# Fitting a nanobody to a DUF2384 domain-containing protein

The nanobody in this study covers a largely helical surface on a DUF2384 domain-containing protein from Marinobacter. Nonpolar side chains lie among charged ones on this surface, and all three of the binder's loops, CDR1, CDR2 and CDR3, reach it.

Target sequence: MSNEKPEHSDPGAIQGHIALKGFFGICSEWDCSEEEIRLLLGGVSKRTLDDYLKLPHLMLSPEMLERISYILGIYKSLRAMYPNDERASRRMRLSTSEPPFSGLSAIEFMTSGSIQHLKQTRRYFESKKVSA

Starting nanobody: QVQLVESGGGLVQAGGTLKLSCAASGSIRNILEMAWYRQAPGKQRELVASILLFGALIYADSVKGRFTISKDNAENTLYLRMNSLKPEDTAVYYCKAEKFRLLTFTDYWGQGTQVTVSS

The two are predicted to dock like this:
Amino acid sequence: MSNEKPEHSDPGAIQGHIALKGFFGICSEWDCSEEEIRLLLGGVSKRTLDDYLKLPHLMLSPEMLERISYILGIYKSLRAMYPNDERASRRMRLSTSEPPFSGLSAIEFMTSGSIQHLKQTRRYFESKKVSA
Amino acid sequence: QVQLVESGGGLVQAGGTLKLSCAASGSIRNILEMAWYRQAPGKQRELVASILLFGALIYADSVKGRFTISKDNAENTLYLRMNSLKPEDTAVYYCKAEKFRLLTFTDYWGQGTQVTVSS
Repeated sequence: MSNEKPEHSDPGAIQGHIALKGFFGICSEWDCSEEEIRLLLGGVSKRTLDDYLKLPHLMLSPEMLERISYILGIYKSLRAMYPNDERASRRMRLSTSEPPFSGLSAIEFMTSGSIQHLKQTRRYFESKKVSA
Repeated sequence: QVQLVESGGGLVQAGGTLKLSCAASGSIRNILEMAWYRQAPGKQRELVASILLFGALIYADSVKGRFTISKDNAENTLYLRMNSLKPEDTAVYYCKAEKFRLLTFTDYWGQGTQVTVSS
């Protein structure tokens, strides 16, 4: 196993950096607060979030990459459904009666639970894209 | 479209202070980073300082403790206060904004402002 210092061109570090940039861009488009972002990442500390924002060559855990993957999938489904970014962003904050949200918005649901809530949210929007 | 207009450059004696401004206008939603870069004659453009989401800051090692980056969100204006200036700080200073849209990142640049530090 390679336990040497990661280099700039390390594929895992490059994937982590790219994934984080995309995630932050999506969260900015959704007008997420710092607290909401930390919760979407699994309740990371303010210091960890600061590191994620600043450091270009982070290796992310498989769980973290999975969380980001769900957010990317949700974003892609939303933008397929709503070409206008303001409408897509408003949809994420809209109180939704259908399961799994049961009266919460997608953002509220994703920030109130585990990684499974992200997965369920991705499934929901993926199904809505198909049935639209 | 993001428009960036720098000002505040000029000639200053070593040890002096300057404050640069960068006014941003246009379609300024979803800007993830604003930064100052500089380019001395015959050298590559280099990062000086940047502001990221939620006020996270980056400084080049060569300017830490001497330069302060800040942003006025109400005026959409980025600042660079440069203290204890050295001849090595002589360069054209550029403002940059990085905007996110549809999983794409676009860089916008100002025209630059000259800073000259005399010995």

Every structure and outcome here is a computer prediction, with no binding measured in the laboratory. Residues are numbered sequentially along each chain, without an antibody numbering scheme. Each variant is made from, and compared with, the current lead, meaning the best design so far.

## 1. F100->Y

Binder F100, in CDR3, rests against target G25, I26 and Y75. What happens when F100->Y adds a hydroxyl to its ring?

Result: The mutation is expected to reduce affinity sharply, and the starting design remains the current lead. Y100 keeps target G25 and I26 but trades Y75 for E29. Binder L102 also loses its backbone hydrogen bond to target Y75, and the salt bridge to target D85 passes from binder R29 to R101. A polar tip probably fits this mostly nonpolar site poorly.

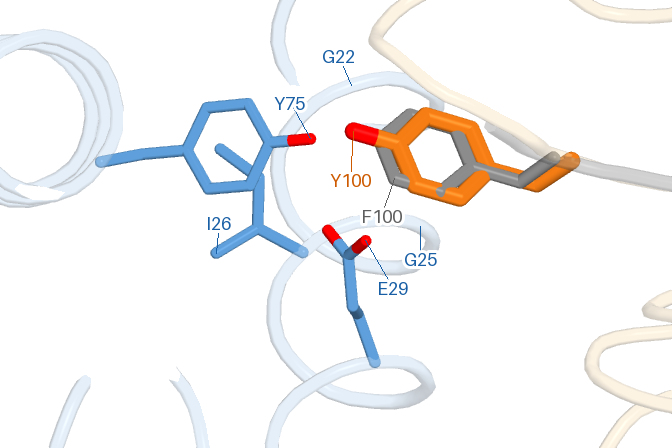
Binder F100->Y beside target G25, I26, E29 and Y75, with the old side chain gray, the new one orange and target residues blue. Only one of the repeated predictions is pictured each time, with dashes for its possible hydrogen bonds; the description keeps to bonds found in a majority of the models.

## 2. L52->Y and L57->Y

In CDR2, binder L52 touches target K54, and the backbone of binder L57 hydrogen-bonds to the same lysine. How does the design fare with tyrosine at both positions?

Result: The pair is expected to enhance affinity, and both mutations are carried forward. Y52 spreads across target L53, K54 and L55, while Y57 only grazes K54 and lacks the hydrogen bond. Elsewhere, binder L32 gains target F24 and binder F54 gains target L53, though some other contacts lapse. The broader surface of Y52 may explain the gain, but neither mutation is tested alone.

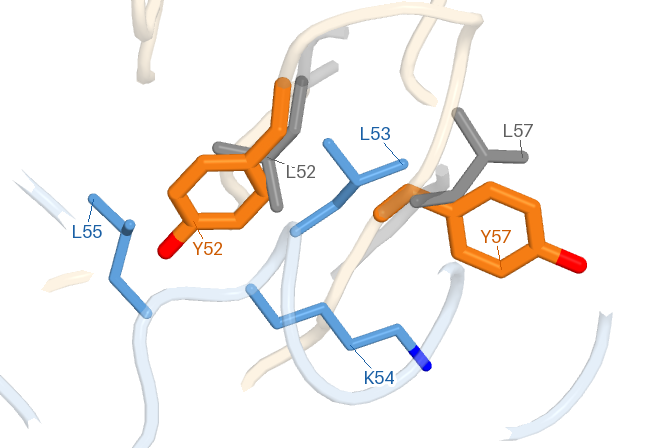
Binder L52->Y and L57->Y with target L53, K54 and L55.

## 3. R29->T and L103->N

Binder R29, in CDR1, makes only glancing contact with target E29, while binder L103, in CDR3, sits against target I26, Y75 and K76. What do threonine at 29 and asparagine at 103 do?

Result: Together they are expected to hurt badly, so the current lead stands. The prediction cannot place this binder reliably, leaving no new contacts to interpret. Asparagine is close to leucine in size but polar, and may be costly to bury. The loss of the arginine could also contribute.

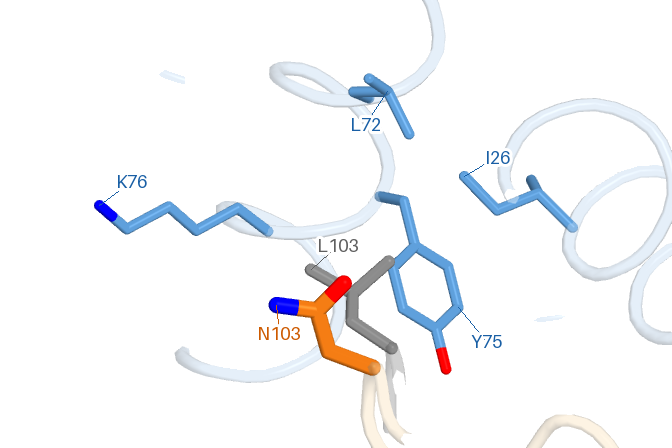
Binder L103->N with target I26, L72, Y75 and K76.

## 4. L53->F

Binder L53, in CDR2, touches the target leucine that is also numbered 53. What follows when the binder's leucine becomes phenylalanine?

Result: This mutation is expected to help, and it joins the current lead. F53 lies against a different patch, formed by target C27, S28 and I37. Its neighbor, binder F54, adds target F24 and L49, although binder N30 loses its hydrogen bond to target S28. The two adjacent rings likely cover this nonpolar region more fully than leucine and phenylalanine do.

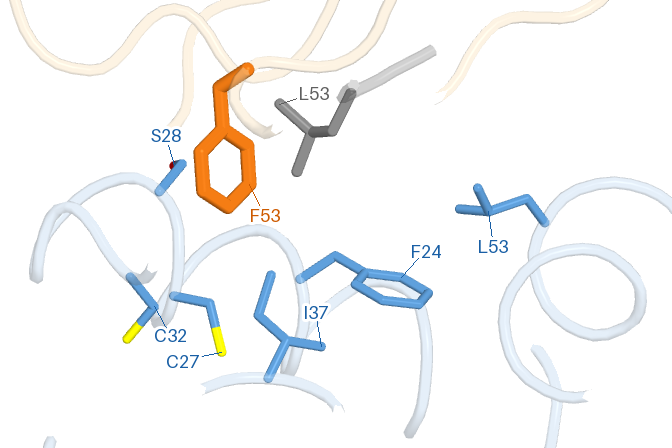
Binder L53->F among target F24, C27, S28, C32, I37 and L53.

## 5. E98->D and F105->Y

Two binder CDR3 residues meet target K21: E98 forms a salt bridge with it, and F105 leans against it. What is the effect of shortening the acid to aspartate and changing the ring to tyrosine?

Result: A large loss of affinity is expected, and neither mutation is kept. D98 has no stable partner on the target. Y105 still touches target K21 and adds a hydrogen bond to its backbone, while binder F100 loses target Y75. Aspartate is probably too short for the salt bridge, though its effect cannot be separated from the tyrosine's.

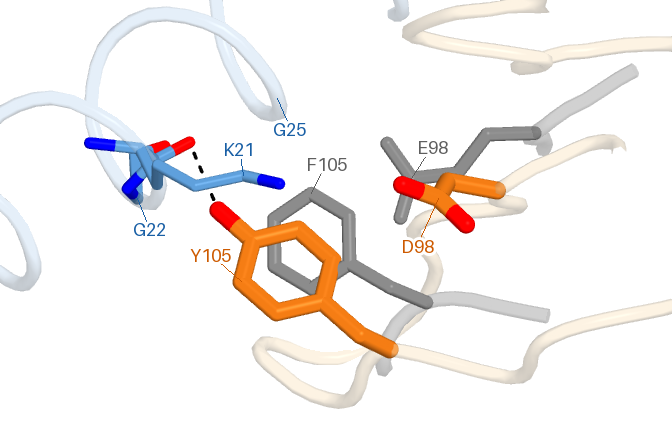
Binder E98->D and F105->Y near target K21, G22 and G25.

## 6. F100->Y and L103->W

Binder F100 now contacts target G25, I26, E29 and Y75, and binder L103 contacts target I26, L72, Y75 and K76. How does CDR3 respond to tyrosine at 100 combined with tryptophan at 103?

Result: The combination is expected to reduce affinity greatly and is set aside. Y100 retains the same partners, but W103 loses target I26 and L72, and binder R101 loses its salt bridge to target D85. Tryptophan may be too bulky to settle where leucine does. However, F100->Y alone is already expected to hurt in variant 1, so tryptophan's share is uncertain.

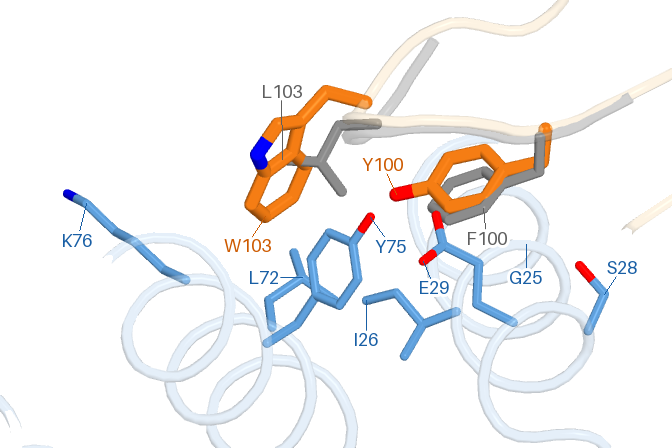
Binder F100->Y and L103->W with target G25, I26, E29, L72, Y75 and K76.

## 7. F54->E and F100->L

Binder F54, in CDR2, nestles among target F24, E34, I37, L49 and L53, while binder F100 covers target G25, I26, E29 and Y75. What if they become glutamate and leucine, respectively?

Result: This variant is expected to hurt severely, and the current lead is unchanged. No dependable bound arrangement emerges. Glutamate would put a negative charge among nonpolar groups and near target E34, and leucine offers less flat surface than a ring. Either could contribute.

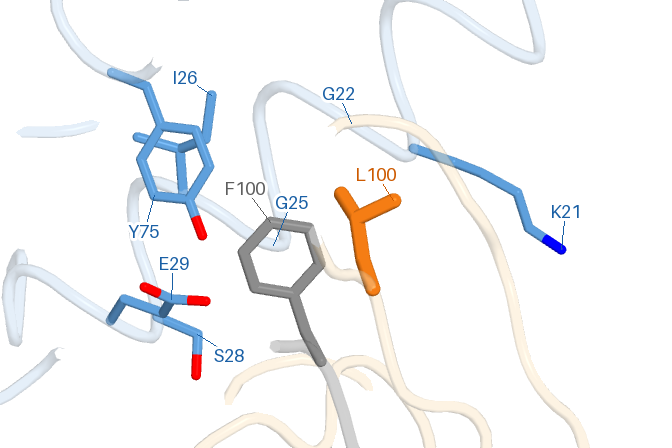
Binder F100->L with target residues including G25, I26, E29 and Y75.

## 8. L103->V

Binder L103 spans target I26 on one helix and L72, Y75 and K76 on another. What does the shorter, still nonpolar valine do here?

Result: Valine is expected to reduce affinity steeply, so leucine stays. V103 touches only target Y75, and neighboring binder L102 loses contact with target R79. Nonpolar character alone seems insufficient, and the site probably depends on leucine's reach and shape.

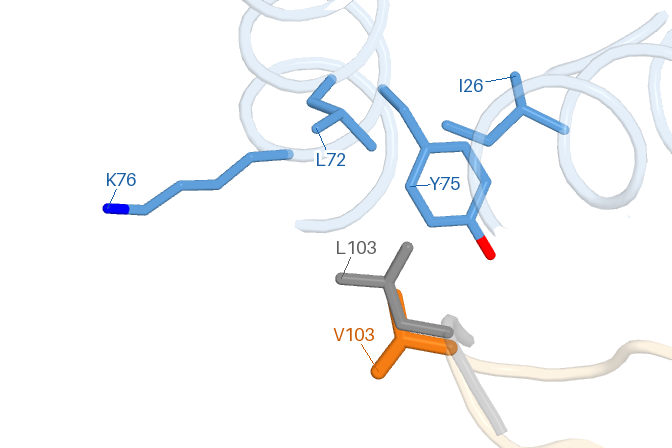
Binder L103->V beside target I26, L72, Y75 and K76.

## 9. N30->Y

Binder N30, in CDR1, lies against target E29. How does a large aromatic side chain compare with this small amide?

Result: Tyrosine is expected to hurt and is not adopted. Y30 still touches only target E29. Binder L32 gains target G25 and binder L102 gains a backbone hydrogen bond to target E29, but binder F100 and L103 lose target Y75 and I26, respectively. The added bulk may shift the way CDR3 sits.

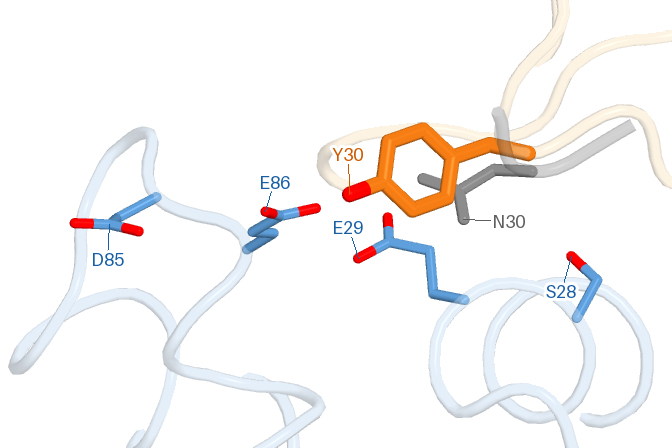
Binder N30->Y with target S28, E29, D85 and E86.

## 10. F54->W

The ring of binder F54 meets target F24, E34, I37, L49 and L53. What happens when it is enlarged to tryptophan?

Result: The mutation is expected to reduce affinity substantially, and the current lead keeps phenylalanine. W54 holds only target F24 and L53. Contacts also disappear in all three loops: binder L32 with target S28, binder I58 with target K54, and binder F100 with target E29. The larger ring probably cannot fit the same space and displaces the binder.

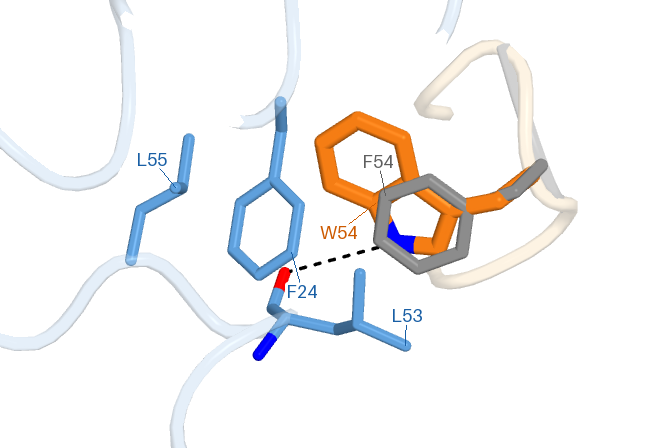
Binder F54->W with target F24, L53 and L55, the old binder overlaid on the new pose.

## 11. F105->M

Binder F105, in CDR3, lies alongside target K21. How does flexible methionine fare in place of the ring?

Result: Methionine is expected to hurt a great deal and is dropped. M105 still touches target K21, and binder E33 even gains a salt bridge to that lysine, while binder L32 loses target S28. These contacts do not explain so large a decline. One possibility is that a flat, rigid ring supports the lysine's hydrocarbon chain better.

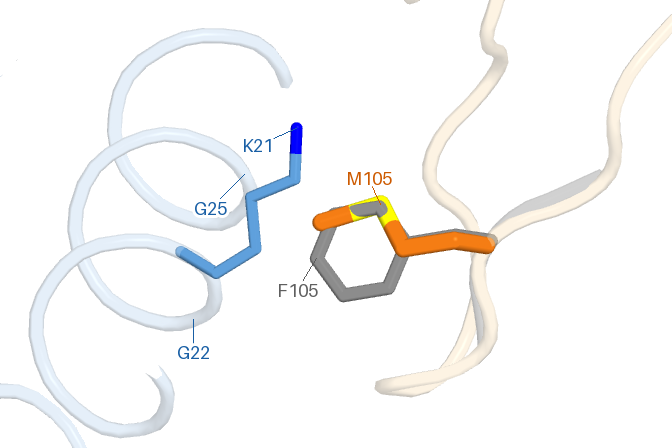
Binder F105->M next to target K21, G22 and G25.

## 12. N30->G and Y57->T

Binder N30 contacts target E29, and binder Y57 only brushes target K54. What comes of shrinking them to glycine and threonine, respectively?

Result: The pair is expected to enhance affinity, and this variant becomes the current lead. The backbone of G30 hydrogen-bonds to target S28, while T57 remains at the fringe of target K54. Binder R29 now hydrogen-bonds to the backbone of target E29 and forms a salt bridge with target D31, although binder L32, F100 and L103 each lose a contact. Glycine may let CDR1 settle closer, but threonine could share the credit.

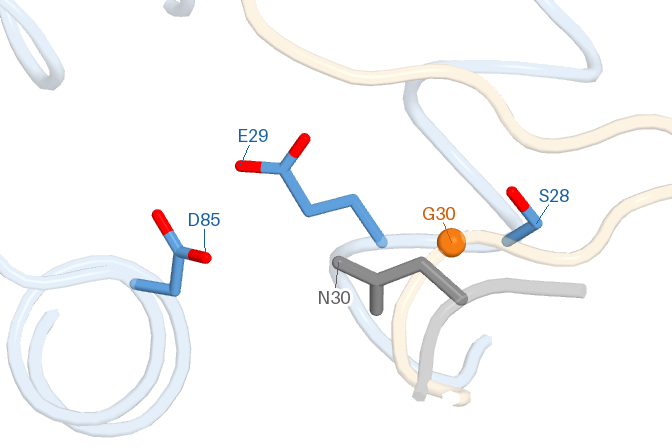
Binder N30->G with target S28, E29 and D85.

## 13. G30->N and I31->Y

In CDR1, binder G30 bonds through its backbone to target S28, which binder I31 scarcely reaches. What happens when asparagine returns at 30 and tyrosine enters at 31?

Result: Affinity is expected to stay about the same, and the current lead is retained. N30 hydrogen-bonds to the backbone of target S28, and Y31 makes no lasting contact. Binder R29 loses contact with target E29 and D85, while binder L32 regains target S28. These changes may offset one another, and glycine at 30 does not appear essential.

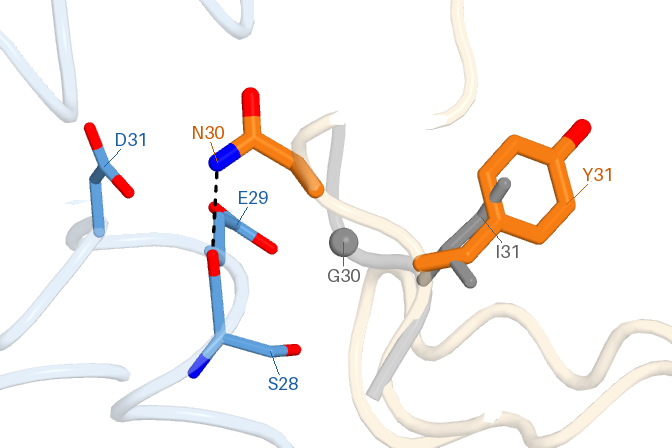
Binder G30->N and I31->Y near target S28, E29 and D31.

## 14. R101->W and L103->E

In CDR3, binder R101 forms a salt bridge with target D85 but also sits near the positive target R79. Binder L103 touches target Y75 and K76. What do tryptophan at 101 and glutamate at 103 bring?

Result: They are expected to reduce affinity heavily, and neither is kept. W101 rests on target E29 and E86. E103 touches target Y75, makes a backbone hydrogen bond to it and forms a salt bridge with target K76. Binder R29, however, loses its bridge to target D31. Losing the two arginine bridges and charging a leucine site may outweigh the new contacts.

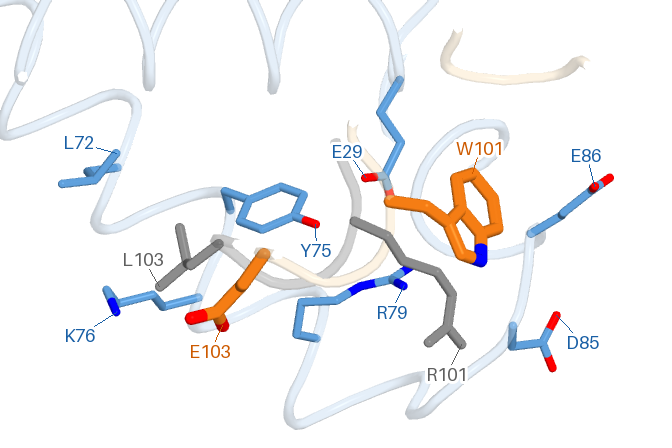
Binder R101->W and L103->E with target E29, Y75, K76, R79, D85 and E86.

## 15. G30->E and Y52->F

Binder G30 has its backbone hydrogen bond to target S28, and binder Y52 rests on target L53. How does the design respond to glutamate at 30 and phenylalanine at 52?

Result: These mutations are expected to hurt greatly, so the current lead holds. F52 keeps target L53. E30 touches target E29 and lies near the negative target D85, while binder R29 loses its links to target E29 and D31. Charge repulsion is a plausible cause, although removal of the hydroxyl at 52 is not tested separately.

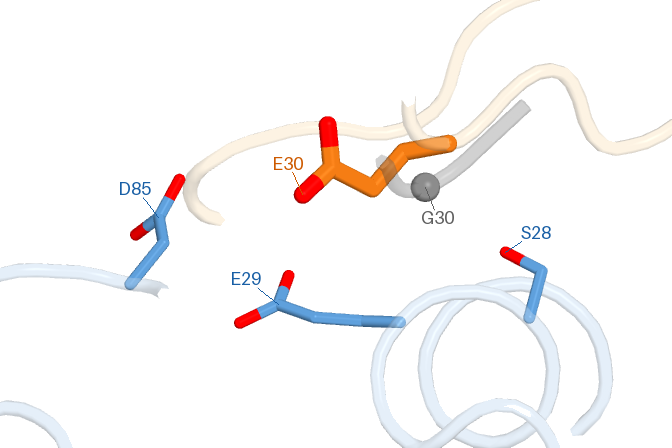
Binder G30->E beside target S28, E29 and D85.

## The best design

Variant 12 is the best overall, with predicted binding far better than that of the starting nanobody. Relative to the start, it carries N30->G, L52->Y, L53->F and L57->T.

Final sequence: QVQLVESGGGLVQAGGTLKLSCAASGSIRGILEMAWYRQAPGKQRELVASIYFFGATIYADSVKGRFTISKDNAENTLYLRMNSLKPEDTAVYYCKAEKFRLLTFTDYWGQGTQVTVSS

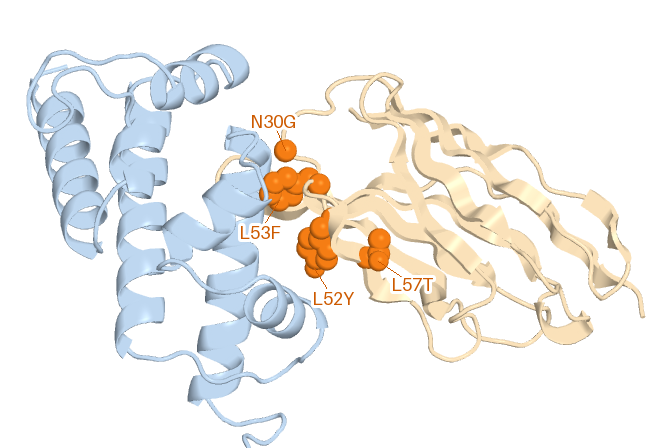
The whole final complex, with the target pale blue, the binder pale orange and side chains that differ from the start as orange spheres.

## What this target wants from a binder

In CDR2, the predictions favor aromatic side chains of the right size. Binder F53 covers target C27, S28 and I37, and it is the only gain traced to a single mutation. Binder F54 fits among target F24, I37, L49 and L53, with binder Y52 also on target L53. Position 57 makes little contact.

In CDR3, they favor the starting residues: phenylalanine at 100 over target G25, I26 and Y75, leucine at 103 against target Y75 and K76, and phenylalanine at 105 beside target K21. Paired mutations also suggest keeping the salt bridges from binder E98 to target K21 and from binder R101 to target D85.

In CDR1, they favor a small, uncharged residue at 30, either glycine or asparagine, next to an arginine at 29. In the confidently modelled final interface, that arginine forms salt bridges with target D31 and E86.

The predictions argue against a hydroxyl on binder F100, a larger ring at 54, a shorter chain at 103, methionine at 105 and bulk at 30. Acids at 30, 54 and 103 also look unfavorable, though each appears only alongside another mutation. On this surface, even a chemically conservative mutation can carry a large predicted cost.